# Minibinder designs against ATP-dependent RNA helicase CshA

The target is ATP-dependent RNA helicase CshA from Agaricomycetes.

Target sequence: MLSTFYSWSIEHIKRVFEAKCESDCLQALDETFSQHLEFTFNGSPLTRGGLQKIVLAMLQSSGFRLNVDWLNAVEVPRDGSNRSGMLGGYYIIRNVRKPLPGSSRLALFERHKSVNVEIESESSDPTFDSRRIVKLAIVATDVPVPSSLHTPF

Starting binder sequence: GYEKLLSELMQALLFMQDLDSKSQSFLYKFFNNPGSDLDFVKKNKDEVKEVVKDVKEVEKEEAKQ

Backbone model:
């Protein structure tokens, strides 16, 4: 039985952003996002390759130590099969680290994201889950974290 | 090698919305590049260096906060 779109999205987005190395991230991207993805980031259309560049930049700058906290989501399945539908959600990517000039320290941020996704199945074969995000719209901003809450690497 | 310059360009993605409009426009060109990232950097070396300079100015402003 296929999981809810919320459960699926939690699992797959966490696999992408919580990847511990580049190869795991690339595999998670392939399993999460369609090769024909339509992607918008803060109102600007970008390519799937652009999404990959953003995700890898965040992971590399943060030493592959990101954490995703989902706060809420709403889902609208197209039918009872959970093979096609939409989800709107909100999650925070924690431990986003950005370099400071002239310092070995990294500034700590959290990326707050509101997302709208459309999920479709790439295969009609009922024996497996072929779900992928085919449309993704993100509105995101980075919020600084006070230095008393920084996590060492 | 151009690997260091590519690494700096990849880091510029973290600051995209803080960069000036010329740098943002260039980063869209990078996002839309279907070919090799190293070849892109080689072909656009001077513009990449200008984006990296813009990022360093943004990093200075964030460090003051």
């Amino acid at each position: 039985m296929l999981s809810t779109f919320y459960s699926w999205s939690i699992e797959h987005i966490k696999r992408v952003f919580e990847a511990k190395c580049e190869s795991d991230c690339l595999q998670a991207l392939d399993e999460t996002f369609s090769q024909h993805l339509e992607f918008t980031f803060n109102g600007s259309p970008l390519t799937r390759g652009g999404l990959q560049k953003i995700v890898l930049a965040m992971l590399q700058s943060s030493g592959f130590r990101l954490n995703v906290d989902w706060l809420n989501a709403v889902e609208v399945p197209r039918d009872g099969s959970n093979r096609s539908g939409m989800l709107g959600g909100y999650y925070i990517i924690r431990n986003v680290r950005k370099p400071l000039p002239g310092s070995s320290r990294l500034a700590l941020f959290e990326r707050h994201k509101s997302v709208n996704v459309e999920i479709e199945s790439e295969s009609s074969d009922p024996t497996f889950d072929s779900r992928r995000i085919v449309k993704l719209a993100i509105v995101a901003t980075d919020v600084p974290v006070p230095s008393s809450l920084h996590t060492p690497f | 090698g151009y690997e260091k310059l590519l690494s700096e360009l990849m880091q510029a993605l973290l600051f995209m919305q803080d960069l000036d409009s010329k740098s943002q426009s260039f980063l869209y060109k990078f996002f839309n590049n279907p070919g090799s990232d190293l070849d892109f950097v080689k072909k656009n070396k001077d513009e990449v260096k200008e984006v990296v300079k813009d990022v360093k100015e943004v990093e200075k402003e964030e460090a003051k906060q």

All structures and changes in binding described here are computed predictions, and none has been confirmed by measurement.

## Design 1: Q17->L

Versus the running best, here the starting binder, Q17->L is predicted to bind about equally well. Q17, in binder helix 1, rests against target N42, whereas leucine lies against target F41, A140, T141 and D142. Nearby, binder L14 reaches target S61, binder M16 meets target F41, and binder D18 forms a salt bridge with target K98. These added contacts bring no clear advantage, and the edit is not kept.

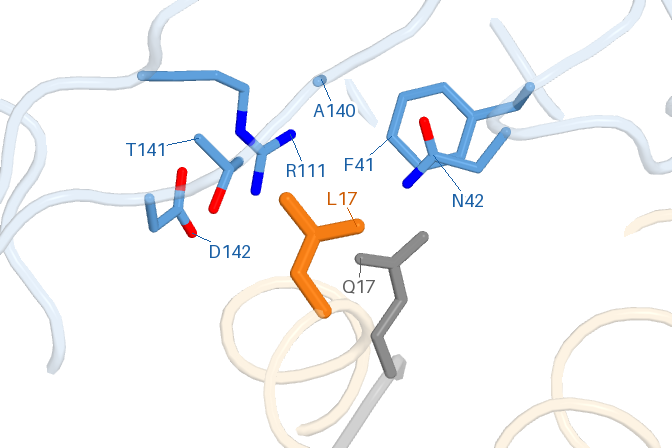
Q17->L near target F41, N42, A140, T141 and D142, with the old side chain in gray, the new one in orange and target residues in blue. In every panel, a dashed line is a polar contact in that particular model; the text follows the consensus of the predictions, so the two can differ.

## Design 2: L14->M

Against the target, the L14->M form is expected to perform on a par with the running best. L14, in binder helix 1, sits against target A57 and M58, and its backbone hydrogen-bonds to target K98. Methionine preserves all of this and also leans on K98. A flexible hydrophobic side chain of similar size seems to do the same job, so L14 stays.

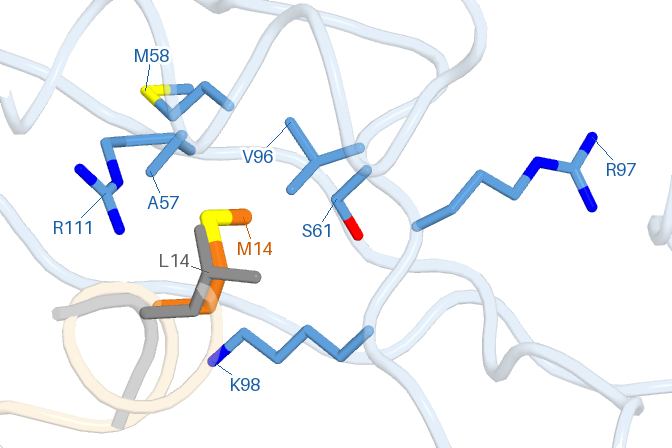
L14->M with the surrounding target residues, including A57, M58, S61 and K98.

## Design 3: A63->M

The A63->M variant shows essentially unchanged predicted binding to the target. A63, near the end of binder helix 3, has no lasting contact with the target, while the longer methionine reaches L100 in a target loop. A hydrophobic contact at this edge may be too exposed to add much. The starting binder remains the running best.

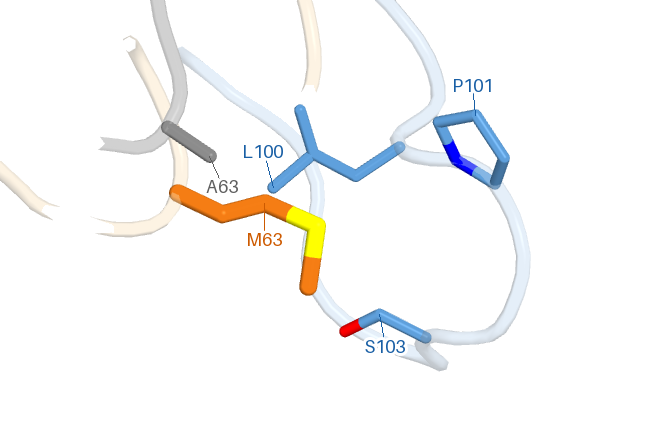
A63->M beside target L100, P101 and S103.

## Design 4: L13->D/L14->W

Versus the running best, L13->D/L14->W is predicted to bind worse. In binder helix 1, L13 lies against target K53 and A57, and L14 against target A57 and M58. The edited binder cannot be placed reliably on the target, so its contacts are unknown. Aspartate may be costly to bury, and tryptophan may be too bulky for the space that leucine fills, but their effects cannot be separated. Both edits are dropped.

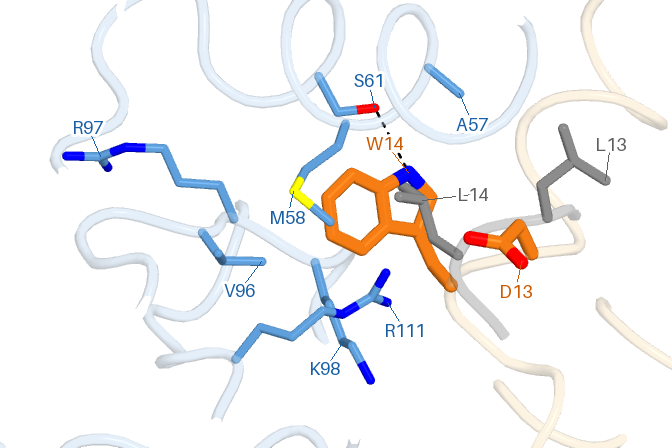
L13->D/L14->W with nearby target residues, including A57, M58, S61 and K98.

## Design 5: F15->L

Against the target, the F15->L form is computed to perform worse than the running best. The ring of F15, in binder helix 1, rests on target K98 and P99. The leucine variant yields no trustworthy bound arrangement, so there are no new contacts to explain the result. Aromatic rings often sit well against proline and the carbon chain of lysine, and the smaller leucine may cover that surface poorly. F15 is retained.

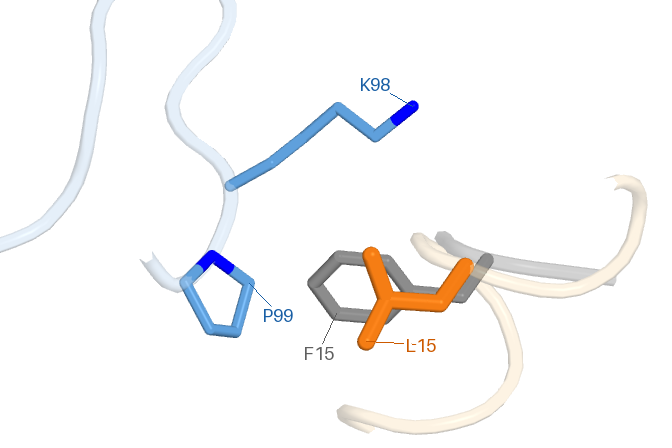
F15->L next to target K98 and P99.

## Design 6: Q11->L

The Q11->L variant shows about the same modelled binding as the running best. Q11, in binder helix 1, only grazes target P99, and leucine settles more fully against it. Although a nonpolar side chain suits the proline ring, the closer contact makes no clear difference, and the edit is not carried forward.

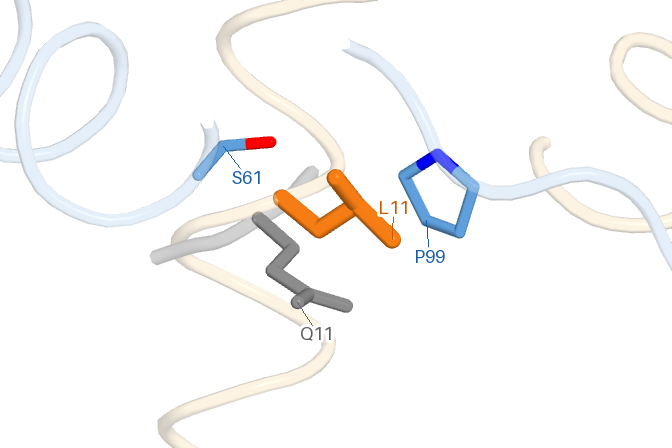
Q11->L with target S61 and P99.

## Design 7: F31->L

Versus the running best, F31->L is predicted to bind far better. F31, in binder helix 2, sits among target L46, G50, K53 and I54, with its backbone hydrogen-bonded to target T47. Leucine keeps these contacts and adds a hydrogen bond between its own backbone and that of target G50. The neighboring binder residue N32 also comes to rest on target L46.

Glycine has no side chain, so a binder can approach the target helix closely at G50. The smaller leucine probably permits that approach while still covering the hydrophobic residues around it. This design becomes the running best.

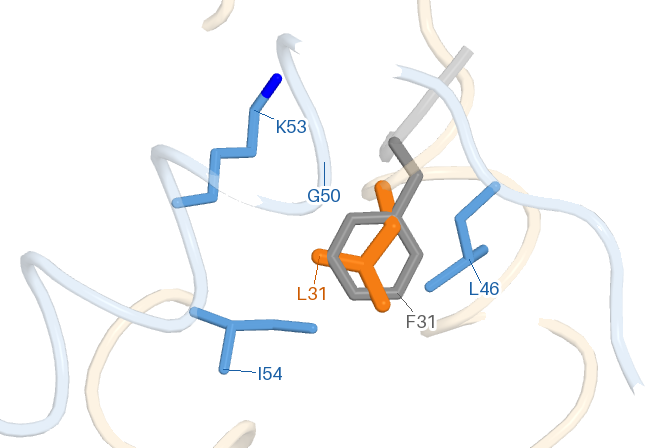
F31->L among target L46, G50, K53 and I54.

## Design 8: E59->A

Against the target, the E59->A form is expected to perform better than the running best. E59, in binder helix 3, lies against target P101. Alanine touches both L100 and P101, and binder K56 now reaches P101 too. This stretch of target loop is nonpolar, so replacing a charged side chain with a small, helix-favoring one plausibly lets helix 3 sit more snugly. The edit is carried forward alongside F31->L.

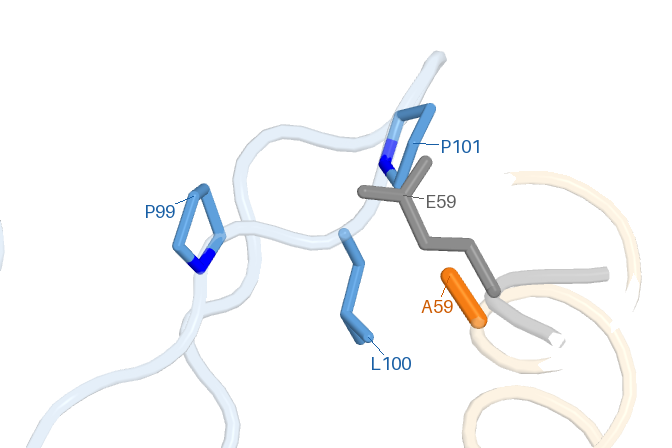
E59->A beside target P99, L100 and P101.

## Design 9: Q11->W

The Q11->W variant shows predicted binding level with that of the running best. Where binder Q11 just brushes target P99, tryptophan spreads over P99 and P101 and hydrogen-bonds to the P99 backbone. However, binder Q17 loses a hydrogen bond to the backbone of target D142, and binder A59 leaves target L100. The gains and losses may cancel, and Q11 stays.

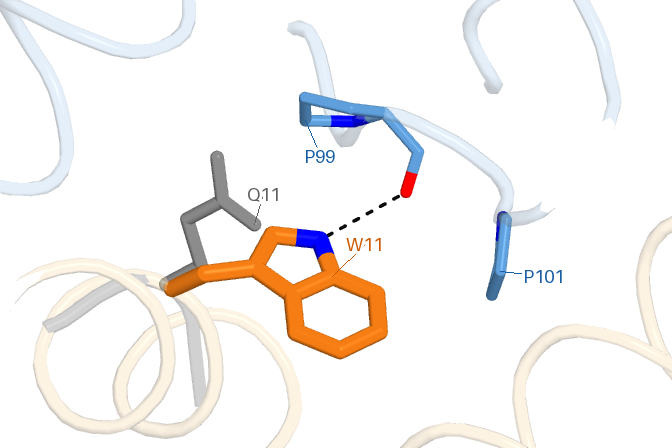
Q11->W with target P99 and P101.

## Design 10: A63->F

Versus the running best, A63->F is computed to bind about equally well. In the running best, the backbone of binder A63 hydrogen-bonds to target R105. Phenylalanine trades that bond for a nonpolar contact with target L100. As with methionine, reaching L100 from the end of helix 3 offers no evident benefit, and the edit is set aside.

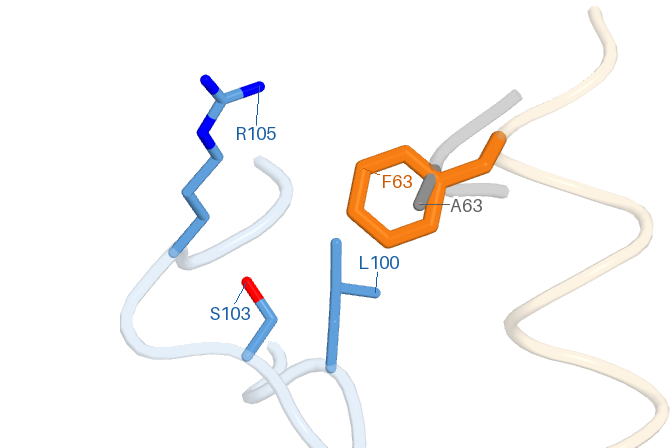
A63->F near target L100, S103 and R105.

## Design 11: Y28->V

Against the target, the Y28->V form is predicted to perform better than the running best. Y28, in binder helix 2, lies across target loop residues S44 and L46, while valine touches only L46. In helix 1, binder Q11 gains contact with target P99, and binder Q17 rests on target N42, giving up hydrogen bonds to target T141 and the D142 backbone.

The contacts alone do not clearly explain the gain. A compact hydrophobic group may be enough for L46, with the bulkier tyrosine hindering the fit elsewhere. The edit joins F31->L and E59->A in the running best.

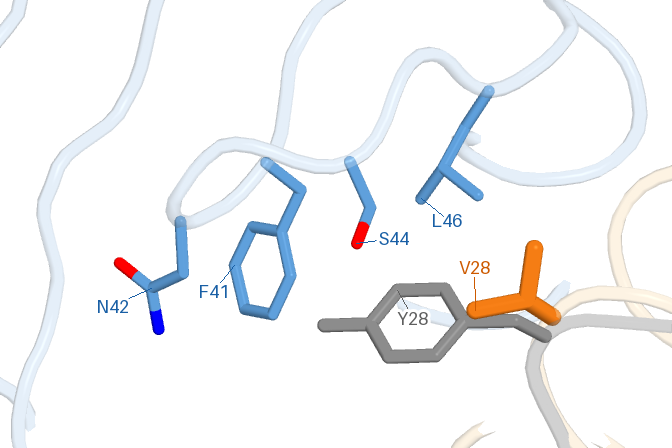
Y28->V with target F41, N42, S44 and L46.

## Design 12: F30->D

The F30->D variant shows greatly reduced predicted binding to the target. F30, in binder helix 2, lies against target K53. With aspartate, that packing gives way to a hydrogen bond from the binder backbone to K53, and the new carboxylate forms no salt bridge with it. Binder M10 also loses target A57, and a new salt bridge between binder D18 and target K98 does not compensate.

K53 appears to need nonpolar cover for its carbon chain from this position more than it needs an opposite charge. F30 is retained.

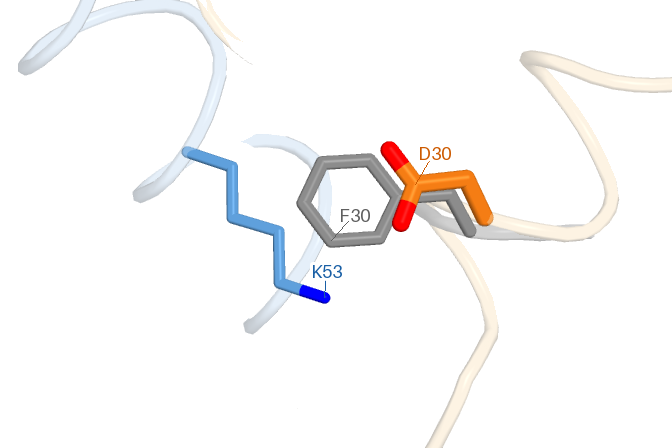
F30->D beside target K53.

## Design 13: M10->I

Versus the running best, M10->I is expected to bind about equally well. M10, in binder helix 1, spans target K53 and A57, whereas the shorter, branched isoleucine reaches only A57. The lost contact may matter little because binder L13, F30 and L31 also surround K53. The running best keeps M10.

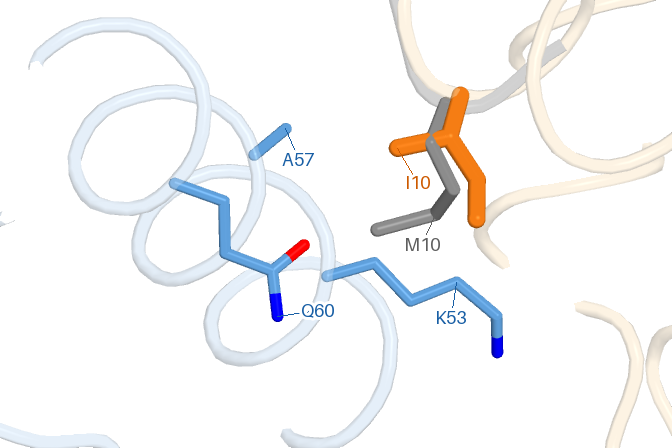
M10->I near target K53, A57 and Q60.

## Design 14: Q11->T

Against the target, the Q11->T form is modelled as performing on a par with the running best. Binder Q11 now rests on target P99, and threonine, smaller but still polar, does the same. Together with the leucine and tryptophan results, this suggests that neither size nor polarity matters much here. The edit is not kept.

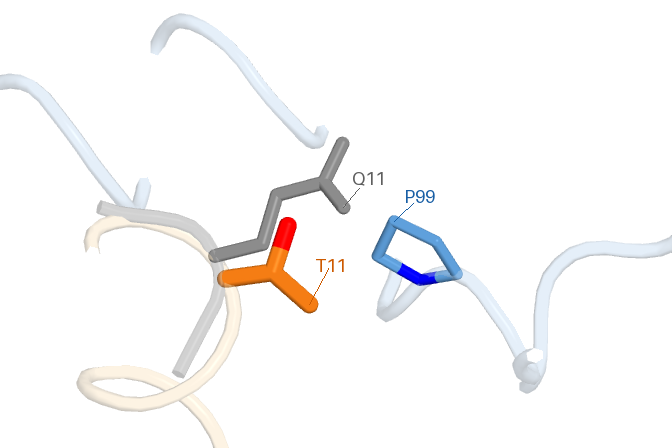
Q11->T next to target P99.

## Design 15: L13->I/E62->I

The L13->I/E62->I variant shows improved predicted binding to the target. In binder helix 1, I13 keeps the contacts of leucine with target K53 and A57 and adds target I54. In helix 3, E62 only skims target F109, while I62 sits against both L100 and F109. Binder F15 gains target L100, and binder V55 meets target P101 as binder A59 leaves it.

Both edits extend hydrophobic contact, one by changing shape and the other by replacing a charge beside nonpolar residues. Either or both could account for the gain, since neither is tested alone. Both are carried into the running best.

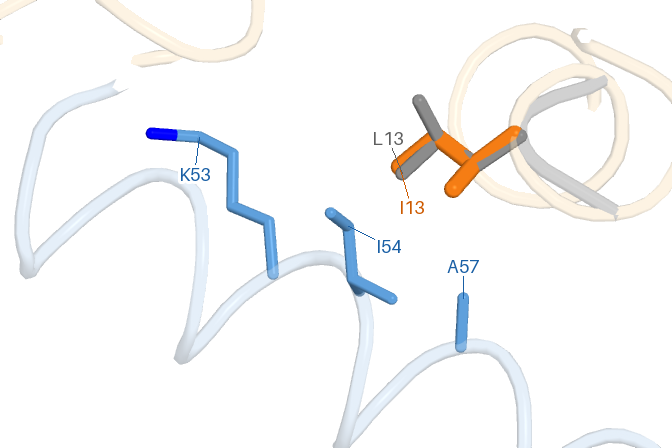
L13->I with target K53, I54 and A57.

## Design 16: D39->E

Versus the running best, D39->E is predicted to bind about equally well. At this position in binder helix 3, neither aspartate nor glutamate holds a persistent contact with the target. The edit lengthens the side chain and keeps its charge, so it probably leaves the interface undisturbed. D39 stays.

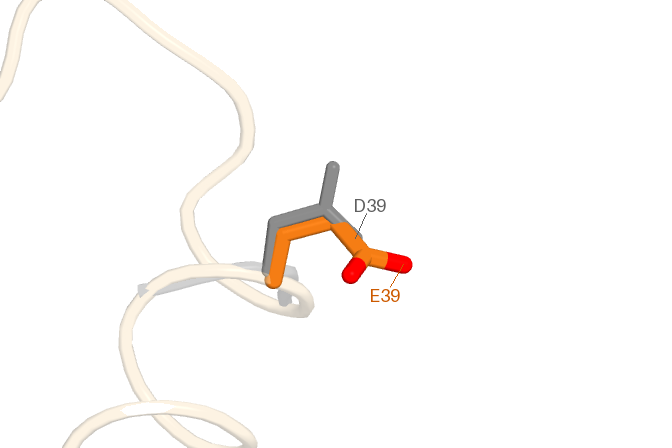
D39->E, with no target residue close enough to be drawn.

## Design 17: Q11->R

Against the target, the Q11->R form is computed to perform on a par with the running best. Binder Q11 makes only glancing contact with target P99 and P101, and arginine lies against P101. Binder Q17 shifts from target N42 to T141 and D142, hydrogen-bonding to the D142 backbone, while binder M10 loses target K53. Position 11 seems to tolerate a positive charge without profiting from it, and the edit is not kept.

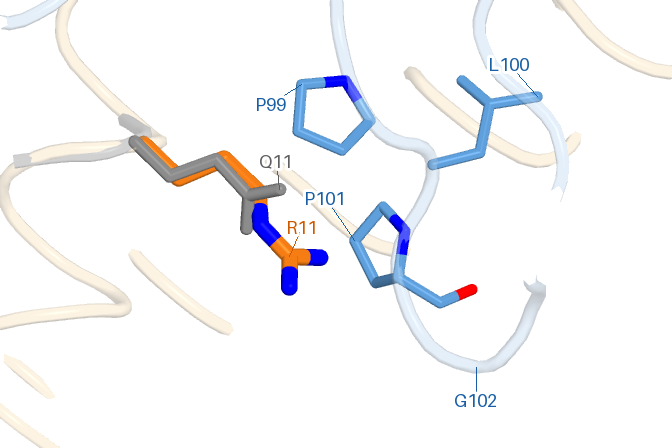
Q11->R alongside target P99, L100, P101 and G102.

## Design 18: L14->V/N32->E

The L14->V/N32->E variant shows reduced predicted binding to the target. In binder helix 1, V14 keeps target A57 and K98 and adds S61, but loses M58 and the hydrogen bond from its own backbone to K98. In helix 2, N32 hydrogen-bonds to the backbones of target P45 and T47 and rests on L46 and T47, whereas E32 retains only the L46 contact. Elsewhere, binder V28 loses target L46, binder F15 moves from target L100 to P99, and binder Q17 moves from target N42 to T141 and the D142 backbone.

Valine may be too short to reach M58, and glutamate lacks the amide with which asparagine donates hydrogen bonds. The loss cannot be assigned to either edit alone, and both are dropped.

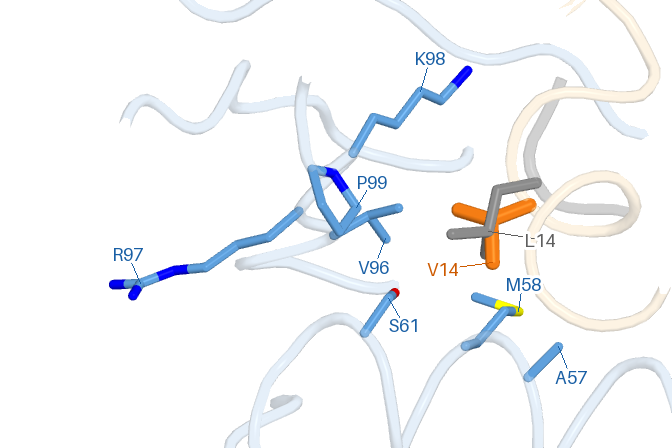
L14->V with nearby target residues, including A57, M58, S61 and K98.

## The best design overall

Design 15 ranks highest. It carries L13->I/Y28->V/F31->L/E59->A/E62->I and is predicted to bind far better than the starting binder, with a confidently modelled interface.

Final binder sequence: GYEKLLSELMQAILFMQDLDSKSQSFLVKFLNNPGSDLDFVKKNKDEVKEVVKDVKEVAKEIAKQ

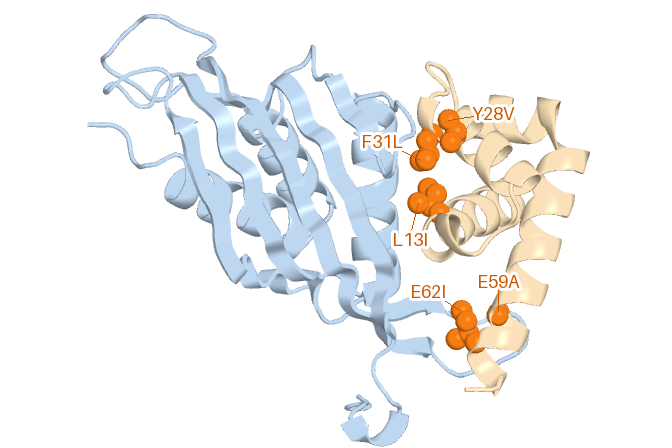
The whole final complex, with the target in pale blue, the binder in pale orange and the side chains that differ from the start as orange spheres.

## What this target wants from a binder

The predictions favor close hydrophobic cover of the target helix from G50 to M58 and of the adjacent L46. Binder M10, I13, L14, V28, F30 and L31 supply it. Aliphatic side chains do better than the original aromatics at position 28 and especially at 31, while position 14 accepts leucine or methionine. Target K53 appears best served by a ring at binder position 30, with its charge paired by binder D37.

The other favored surface is target K98 to P101, together with F109. Here the predictions prefer phenylalanine over leucine at binder position 15 and a small, uncharged residue at 59, with binder V55, K56 and I62 completing the cover. Isoleucines at 13 and 62 are supported only as a pair. The best model also retains hydrogen bonds from the backbones of binder L14 and L31 and from the amide of binder N32.

The predictions argue against aspartate at 30, leucine at 15, a return to glutamate at 59, and the combinations L13->D/L14->W and L14->V/N32->E. The edits tried at binder positions 10, 11, 17, 39 and 63 leave predicted binding about the same, even where they add contacts.